# Reading a Two-Helix Interface, One Trial at a Time

Target, a nucleotidyltransferase domain-containing protein from Bacillota: MSKEVVQVRILELNHILEELRSALCHIFGNKLNHIWLYGSYARGDNDEESDLDILALVDLSKNELAAYRREVSDLSSELDLQYGVLLSIKLQDTETFHRYSDSLPFFQNVIKEGISIV

Binder, the 73-residue starting design: NEIRERIRTYLRLLRKILRRMAELIAEREAAEDDDPESEIYDYMFEYSKYSLIRRAPRVIEALEILMRELARQ

This is the structural model for those sequences.
Amino acid sequence: MSKEVVQVRILELNHILEELRSALCHIFGNKLNHIWLYGSYARGDNDEESDLDILALVDLSKNELAAYRREVSDLSSELDLQYGVLLSIKLQDTETFHRYSDSLPFFQNVIKEGISIV
Amino acid sequence: NEIRERIRTYLRLLRKILRRMAELIAEREAAEDDDPESEIYDYMFEYSKYSLIRRAPRVIEALEILMRELARQ
Repeated sequence: MSKEVVQVRILELNHILEELRSALCHIFGNKLNHIWLYGSYARGDNDEESDLDILALVDLSKNELAAYRREVSDLSSELDLQYGVLLSIKLQDTETFHRYSDSLPFFQNVIKEGISIV
Repeated sequence: NEIRERIRTYLRLLRKILRRMAELIAEREAAEDDDPESEIYDYMFEYSKYSLIRRAPRVIEALEILMRELARQ
């Protein structure tokens, strides 16, 4: 992969992530605790078949989070079509994430390889 | 030909959604009840399934529009 192609991909990724962060901040406001990028994009071994893997931590209960599933899914769909990449956004309540971060393999992997978007 | 390239992009996107659905099913089947946190895995599965099921029709709808535009060329 040429240096020019790699630089364009980095700029495109940062733009997508900034737009995603802004949209999630608009949806959740001060309840948005954290955004993790994980998976192949976080490791840097992504390809054309890779999903953009996102874990959004929100200071709401599981029941309250359920009310946002449609809106976040619609956001994902808009960005999927705009950028031609599959955004895999997972919503997780902050309390459960921290409670199991040392024991649940999925959460451990997000912390190990993930990049904080804040 | 922008229309053809966009169709190819959306076909690839649809294929990714279907592949992710298949992977999600396989991950759930592999996550047997040897883990006391199985309810957290159930939550993550149901949320991911909900999201993917809603997104596939949107890509199909976009493809239908592009296919009609292509037919008018």

Where does this small binder sit? Two of its helices lie against the target. Helix 1 brings arginines and a lysine to an acidic loop, E48, E49 and D51, while its Y10, L13 and I17 rest near L81 and L86. Helix 2 runs past a greasy patch built from L104, F106 and Y100, crosses the strand around K90 and L91, and ends beside a mixed helix carrying R69, R70, D74, S76, S77 and D80. So the target offers three kinds of surface: acidic, hydrophobic and mixed.

Every structure and every outcome here is computed, and no experiment has yet tested whether any of these designs binds. Each trial changes the baseline, the best design so far. If the changed design ranks clearly higher, it becomes the baseline; otherwise its mutations are dropped.

## 1. M to W at position 44

M44 sits on helix 2 and packs against the target's F106. What does a tryptophan do in its place? Predicted affinity rises, and W44 is carried forward. The new side chain packs on K90, F106 and F107 and hydrogen-bonds to Q92. The likely reason is size and aromaticity: a broad ring can cover more of this patch than methionine does.

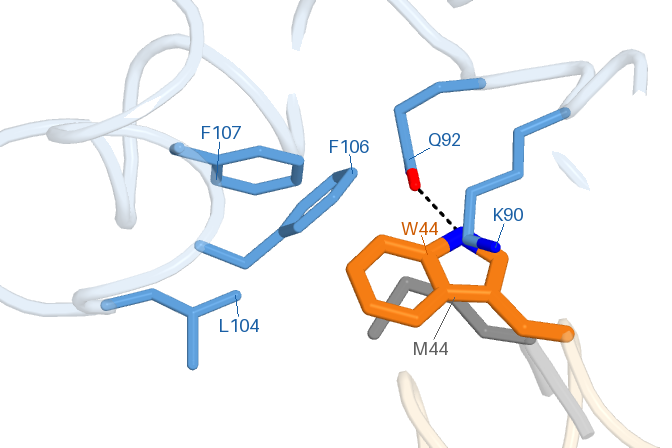
Close-up of M to W at position 44, with the old side chain in gray, the new one in orange and target residues K90, Q92, L104, F106 and F107 in blue. These views use one predicted model apiece and draw its polar contacts as dashes; the text counts only contacts that most of the models share.

## 2. E to G at position 37

E37 opens helix 2 and packs on the target's Y100 and L104. Suppose the side chain is removed altogether, leaving glycine. How much is lost? Almost nothing: the design scores level with the baseline, which stays as it is. G37 has only a faint contact with L104, while the binder's E39 gains a hydrogen bond to Y100. Perhaps that new bond makes up for the lost packing.

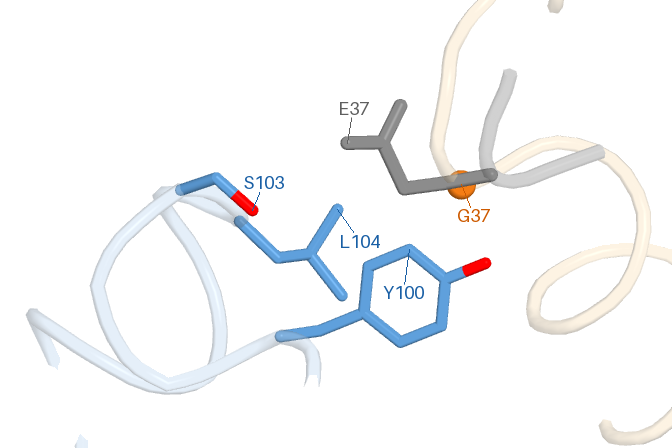
Close-up of E to G at position 37, with target residues Y100, S103 and L104.

## 3. I to L at position 40

One helical turn along, I40 packs on T96, Y100 and L104 of the target. Does it matter which way a greasy side chain branches? Here, I becomes L. The two designs are predicted to bind about equally well, so I40 stays. L40 packs on F107 instead of the old trio. Both residues are hydrophobic and alike in size, which may be why the model hardly separates them.

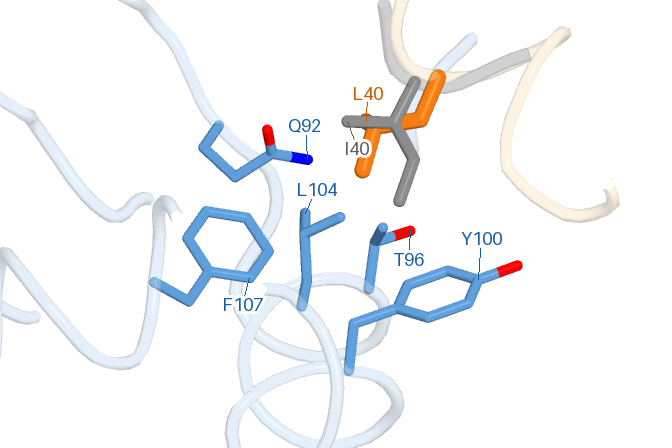
Close-up of I to L at position 40, with target residues Q92, T96, Y100, L104 and F107.

## 4. R to Y at position 15

On helix 1, R15 forms a salt bridge with the target's E49. Can a tyrosine stand in for that charge? In silico the swap makes no real difference, and the baseline keeps R15. Y15 hardly meets E49, but the binder's R12 now forms a salt bridge with it. A plausible reading is that helix 1 has positive charge to spare here, so a neighbor can cover the loss.

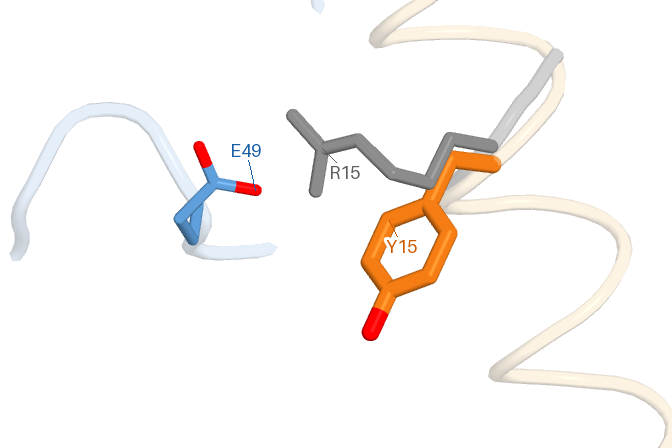
Close-up of R to Y at position 15, with target residue E49.

## 5. L to M at position 13

L13, also on helix 1, packs on the target's D80 and L86. Methionine is hydrophobic too, so is it an equal trade? It is not: the mutant is a poorer predicted binder, and L13 remains. M13 keeps D80 but exchanges L86 for G84. The binder's R55 moves onto L86, and R12 loses a salt bridge with E48. Leucine's compact, branched shape probably suits this spot better than a longer, more flexible chain.

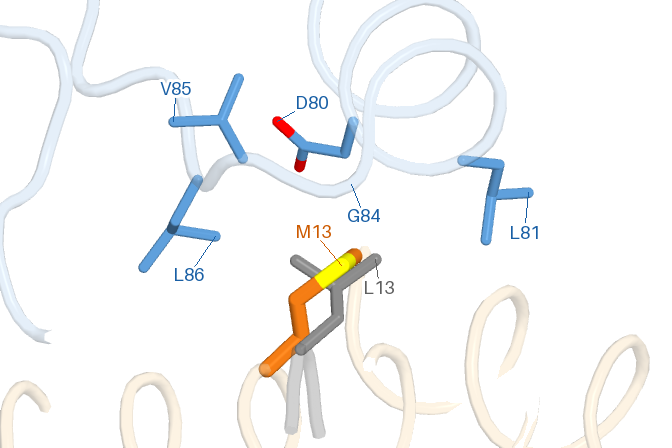
Close-up of L to M at position 13, with target residues D80, L81, G84, V85 and L86.

## 6. Y to L at position 10

Y10 does two things at the target's L81: it packs on the side chain and hydrogen-bonds to the backbone. What if leucine keeps the grease and gives up the hydroxyl? The result is a tie with the baseline, and Y10 stays. L10 still packs on L81, and the binder's R6 now makes a hydrogen bond to that same backbone. With both kinds of contact still present, a small net effect seems reasonable.

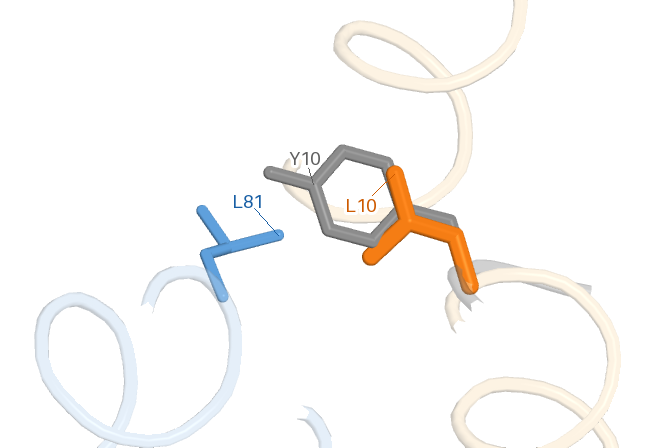
Close-up of Y to L at position 10, with target residue L81.

## 7. L to R at 13, Y to S at 41, W to E at 44

Now three mutations arrive together. L13 packs on D80 and L86, Y41 on L104, and W44 on K90, F106 and F107 with a hydrogen bond to Q92. What happens when R, S and E replace them? Predicted affinity falls by a large margin, and none is kept. The model no longer places the binder reliably, so there are no new contacts to read. Replacing three hydrophobic contacts with polar or charged groups is a likely cause, though the trial cannot divide the blame.

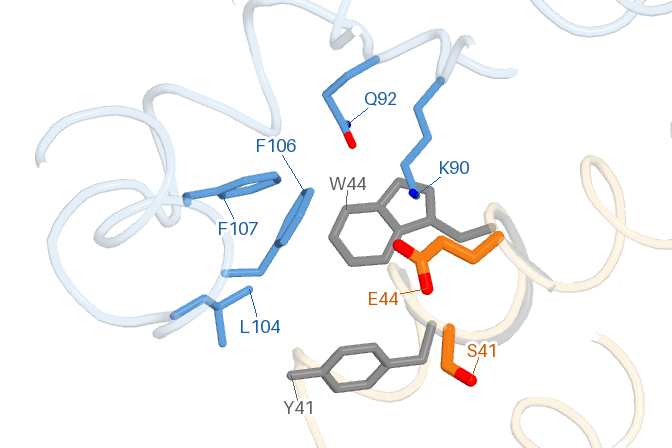
Close-up of W to E at position 44 and Y to S at position 41, with target residues K90, Q92, L104, F106 and F107.

## 8. R to K at position 58

Far along helix 2, the baseline's R58 packs on the target's S77, with the acidic D74 nearby. Does lysine, the other long, positive side chain, do the same job? Predicted binding is essentially unchanged, and R58 stays for now. K58 forms a salt bridge with D74, while the binder's R19 loses a hydrogen bond to the backbone of E49. Since the positive charge is conserved, similar behavior is not surprising.

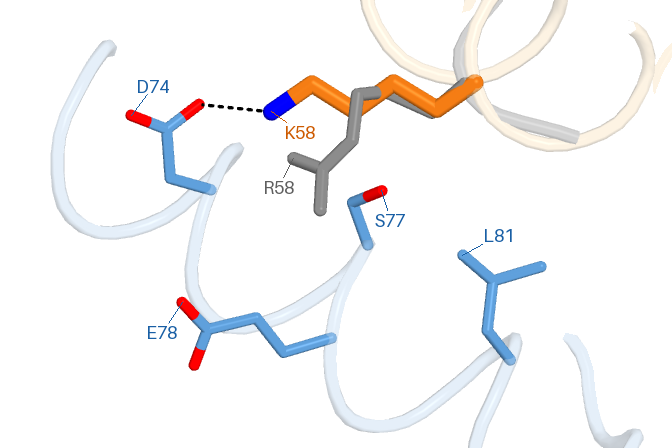
Close-up of R to K at position 58, with target residues D74, S77, E78 and L81.

## 9. L to M at 13, R to Y at 15, Y to W at 43

Two familiar mutations return with a new one. L13 packs on D80 and L86, R15 pairs with E49, and Y43 packs on K62 and hydrogen-bonds to the backbone of L91. Do M, Y and W work better as a set? The trio underperforms the baseline in silico and is set aside. W43 reaches K62, L65 and A66 and keeps its hydrogen bond, M13 again misses L86, and Y15 has no steady contact. M13 scores below the baseline alone, so it may account for the drop; what W43 does by itself stays unknown.

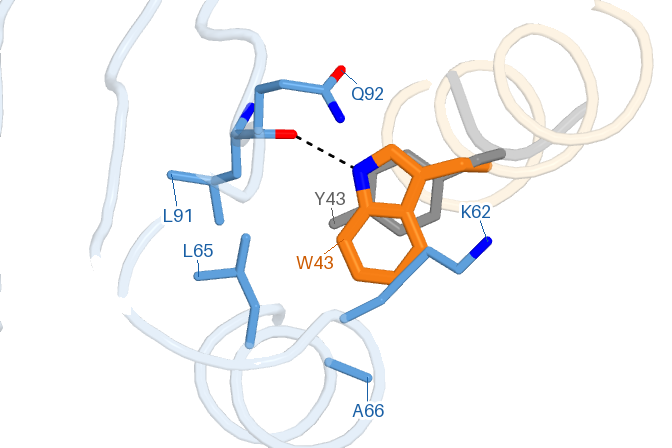
Close-up of Y to W at position 43, with target residues K62, L65, A66, L91 and Q92.

## 10. Y to L at position 50

Y50 lies across two target arginines, R69 and R70. Would a smaller, non-aromatic leucine hold on to them? The model says no: the leucine version scores below the baseline, and Y50 stays. L50 finds no steady contact on the target, and the binder's Y43 loses its hydrogen bond to the backbone of L91. Aromatic rings often pack well against arginine, and that is probably what goes missing.

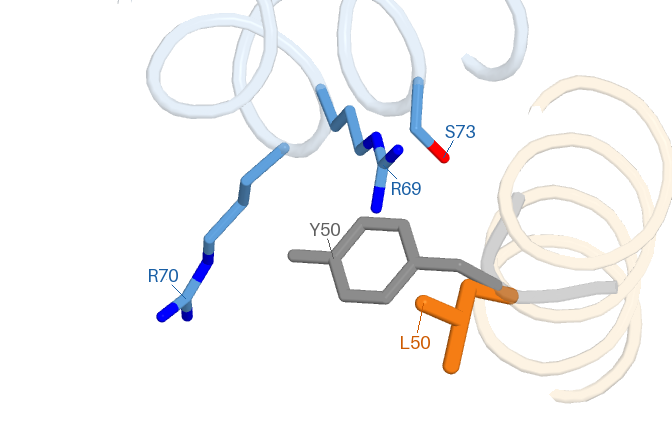
Close-up of Y to L at position 50, with target residues R69, R70 and S73.

## 11. I to H at position 40

Back to I40, packed on T96, Y100 and L104. Leucine is tolerated here, but what about histidine, a ring with polar edges? It makes a poorer predicted binder, so I40 is retained. H40 still packs on Y100 and L104 but leaves T96. Nearby, E37 loses Y100, Y41 loses L104, and S51 loses its hydrogen bond to S73. The simplest inference is that a polar side chain sits badly in this greasy pocket.

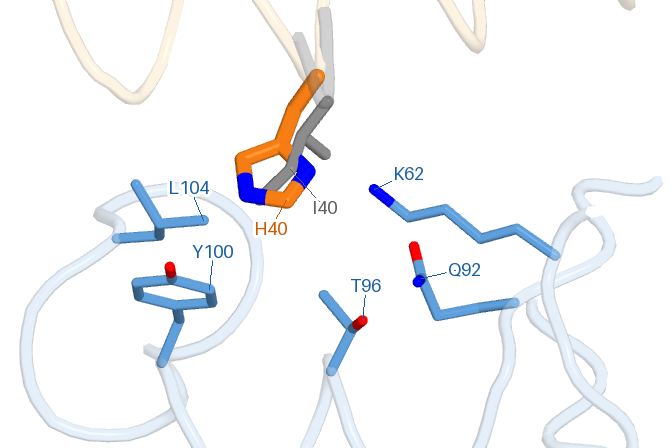
Close-up of I to H at position 40, with target residues K62, Q92, T96, Y100 and L104.

## 12. E to V at position 37

Glycine at position 37 changes little. Would valine, which adds grease instead of removing bulk, gain anything from Y100 and L104, the residues E37 packs on? The prediction barely moves, and E37 stays. V37 packs on the same two residues, while R12, R19 and Y41 each lose a contact elsewhere. The negative charge at 37 does not seem to be needed for this packing.

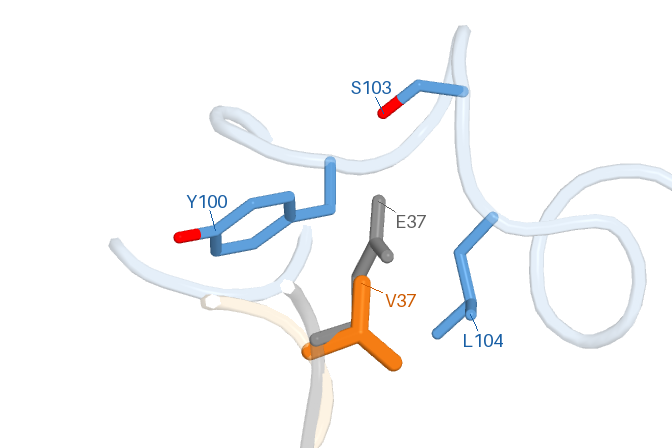
Close-up of E to V at position 37, with target residues Y100, S103 and L104.

## 13. A to G at position 62

A62, late in helix 2, has only a marginal contact with the target's L81. Is even that methyl group worth keeping? Removing it leaves the design on a par with the baseline, which is unchanged. G62 has no steady contact, and R19 loses its hydrogen bond to the backbone of E49. With so little contact to begin with, there is probably little to lose.

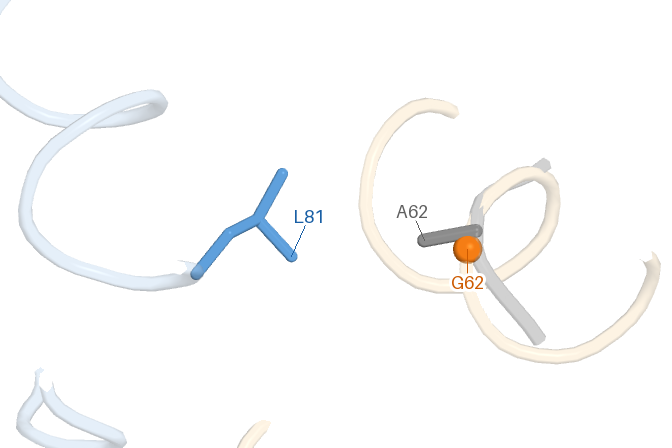
Close-up of A to G at position 62, with target residue L81.

## 14. R to S at position 58

Lysine matches arginine at position 58. What about serine, short and uncharged, in place of an R58 that packs on S77? This time predicted affinity falls, and R58 holds its place. S58 hydrogen-bonds to S77, yet R12 loses its salt bridge with E48 and S51 its hydrogen bond to S73. Position 58 may benefit from a positive charge near the acidic D74, which K supplies and S does not.

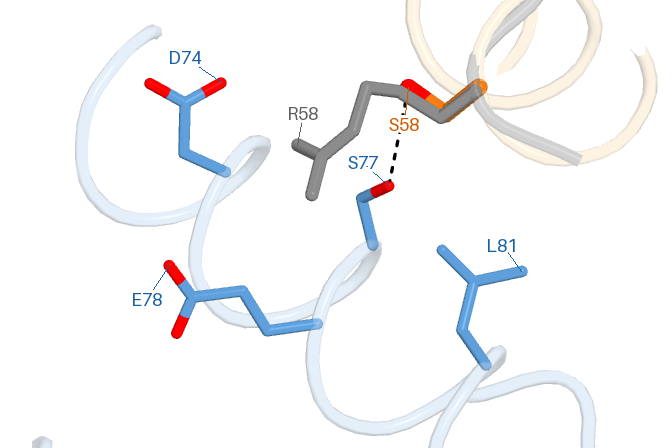
Close-up of R to S at position 58, with target residues D74, S77, E78 and L81.

## 15. Y to F at position 43

Y43 packs on K62 and hydrogen-bonds to the backbone of L91. Phenylalanine keeps the ring but drops the hydroxyl, and with it that bond. Is the price too high? Apparently not: the mutant outperforms the baseline in silico, and F43 joins W44 in the new baseline. F43 packs on K62, L65, A66 and L91, and E39 gains a salt bridge with K62. A purely hydrophobic ring may simply suit these largely greasy neighbors better.

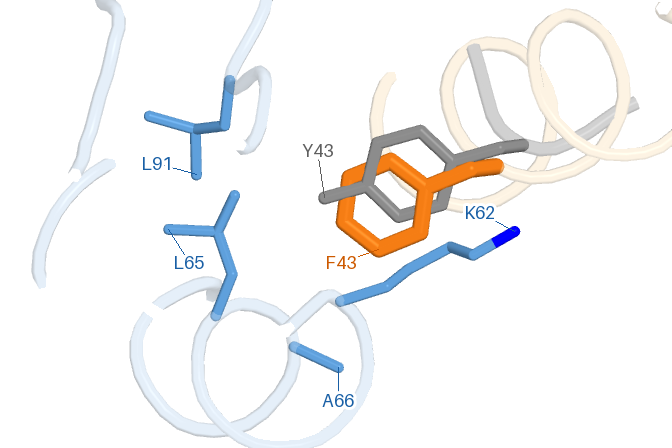
Close-up of Y to F at position 43, with target residues K62, L65, A66 and L91.

## 16. K to L at 16, R to Y at 54, R to K at 58

K16 hydrogen-bonds to the backbones of E48 and S50 and packs on E49 and L86. R54 pairs with D74 but crowds R70, a like charge. R58 only grazes S77 and L81. Can L, Y and K improve on them together? They can: the triple mutant is a better predicted binder, and all three changes are carried forward. L16 still packs on E49 and L86, Y54 packs on R70, S73 and D74 and hydrogen-bonds to D74, and K58 stays marginal. R12 and R19 gain hydrogen bonds to the acidic loop's backbone. Relief of the R54–R70 repulsion may contribute, but the trial cannot split the credit; K58 alone made no difference in an earlier baseline.

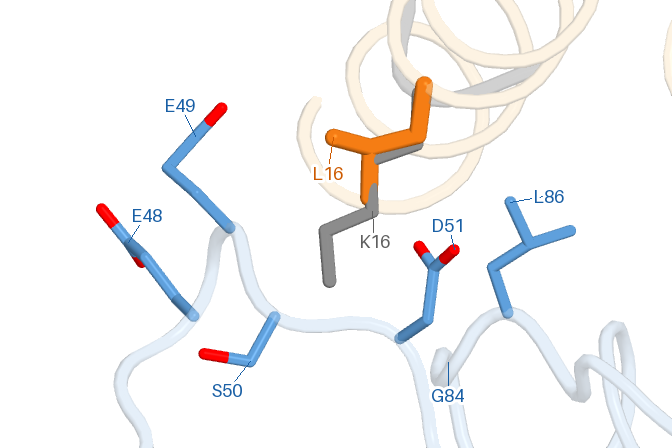
Close-up of K to L at position 16, with target residues E48, E49, S50, D51, G84 and L86.

## 17. S to T at position 51

S51 hydrogen-bonds to the target's S73. Threonine has the same hydroxyl plus one methyl group. Could so small an addition matter? In the model it matters greatly: the mutant scores far below the baseline, and S51 stays. T51 packs on S73 without the hydrogen bond, and Y54 loses its contacts with R70, S73 and D74. The extra methyl may crowd a tight spot, though the contacts do not fully explain so large a drop.

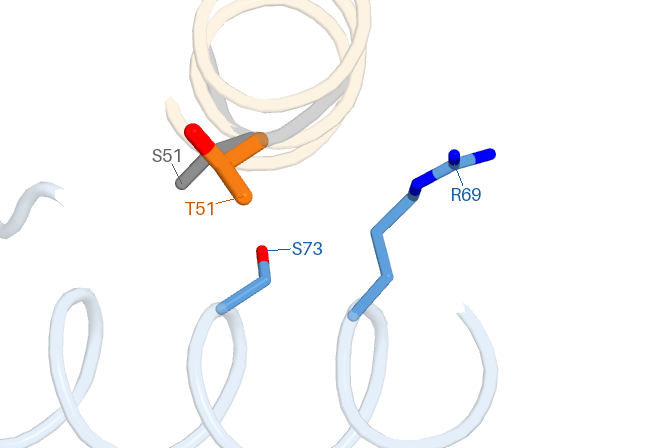
Close-up of S to T at position 51, with target residues R69 and S73.

## 18. Y to Q at position 47

Y47 packs on R69 and L91. Does this place need its ring, as position 50 seems to? Glutamine gives a near-identical prediction, and Y47 remains. Q47 packs on K90 and L91 and hydrogen-bonds to the backbone of L91, while S51 loses its bond to S73. The new polar contact may offset the lost aromatic one.

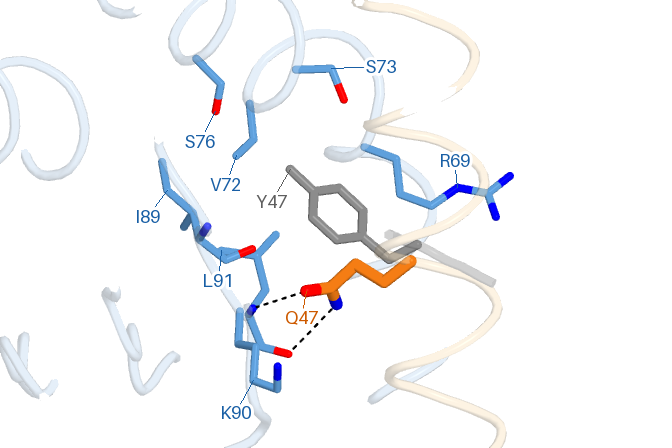
Close-up of Y to Q at position 47, with target residues R69, V72, S73, S76, I89, K90 and L91.

## 19. S to A at 38, I to V at 40, R to K at 55

S38 has no steady contact, I40 packs on T96, Y100 and L104, and R55 packs on S76 and S77, pairs with D80 and hydrogen-bonds to the backbone of L87. What do A, V and K change? Taken together, nothing that the model can distinguish, and the baseline stands. A38 still touches nothing, V40 keeps Y100 and L104, and K55 keeps all of R55's partners and adds a hydrogen bond to S76. These are conservative swaps, which probably explains the small effect.

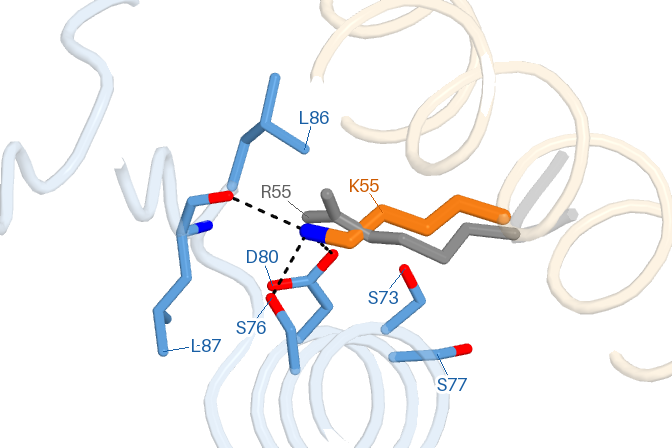
Close-up of R to K at position 55, with target residues S73, S76, S77, D80, L86 and L87.

## The design that comes out ahead

The best design is the baseline set in trial 16. It carries L16, F43, W44, Y54 and K58, and its predicted affinity is far above that of the starting design.

Final design: NEIRERIRTYLRLLRLILRRMAELIAEREAAEDDDPESEIYDFWFEYSKYSLIYRAPKVIEALEILMRELARQ

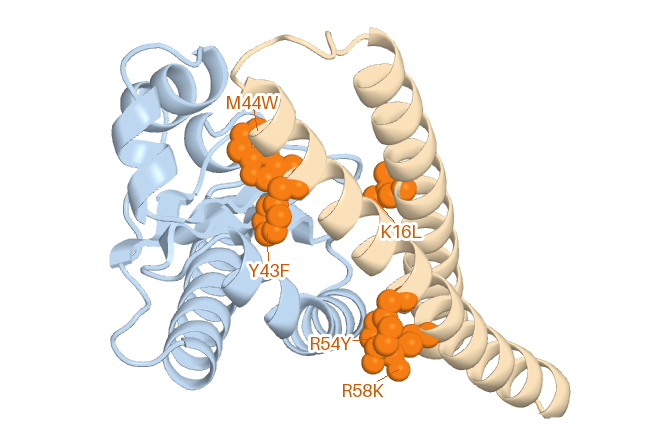
The whole final complex, with the target in pale blue, the binder in pale orange and the side chains that differ from the start as orange spheres.

## What this target wants from a binder

The predictions favor a hydrophobic, partly aromatic stripe along helix 2. At position 44, a tryptophan suits K90, Q92, F106 and F107. At 43, phenylalanine beats tyrosine beside K62, L65 and L91, while tryptophan is untested on its own. Position 40 accepts isoleucine or leucine, and valine in company, but not histidine. Position 50 wants its tyrosine over R69 and R70, since leucine loses them.

Toward the far end of that helix, the needs become more polar. Position 51 favors serine and tolerates not even threonine. Position 58 favors a long positive side chain, and 55 appears to accept either arginine or lysine near D80. Tyrosine at 54 looks promising beside R70 and D74, but it arrived with other changes.

On helix 1, position 13 favors leucine against D80 and L86; methionine is worse. Leucine at 16 belongs to a winning set, so its own share is unknown. Positive charge suits the acidic loop, yet no single arginine need carry it, as position 15 shows.

Positions 10, 37, 47 and 62 tolerate the changes tried, so they are poor places to look for large gains with similar swaps. What should a designer avoid? Above all, putting polar or charged groups into the greasy patch, and adding bulk at position 51. It also pays not to count hydrogen bonds too literally: F43 gives one up and still comes out ahead in the predictions.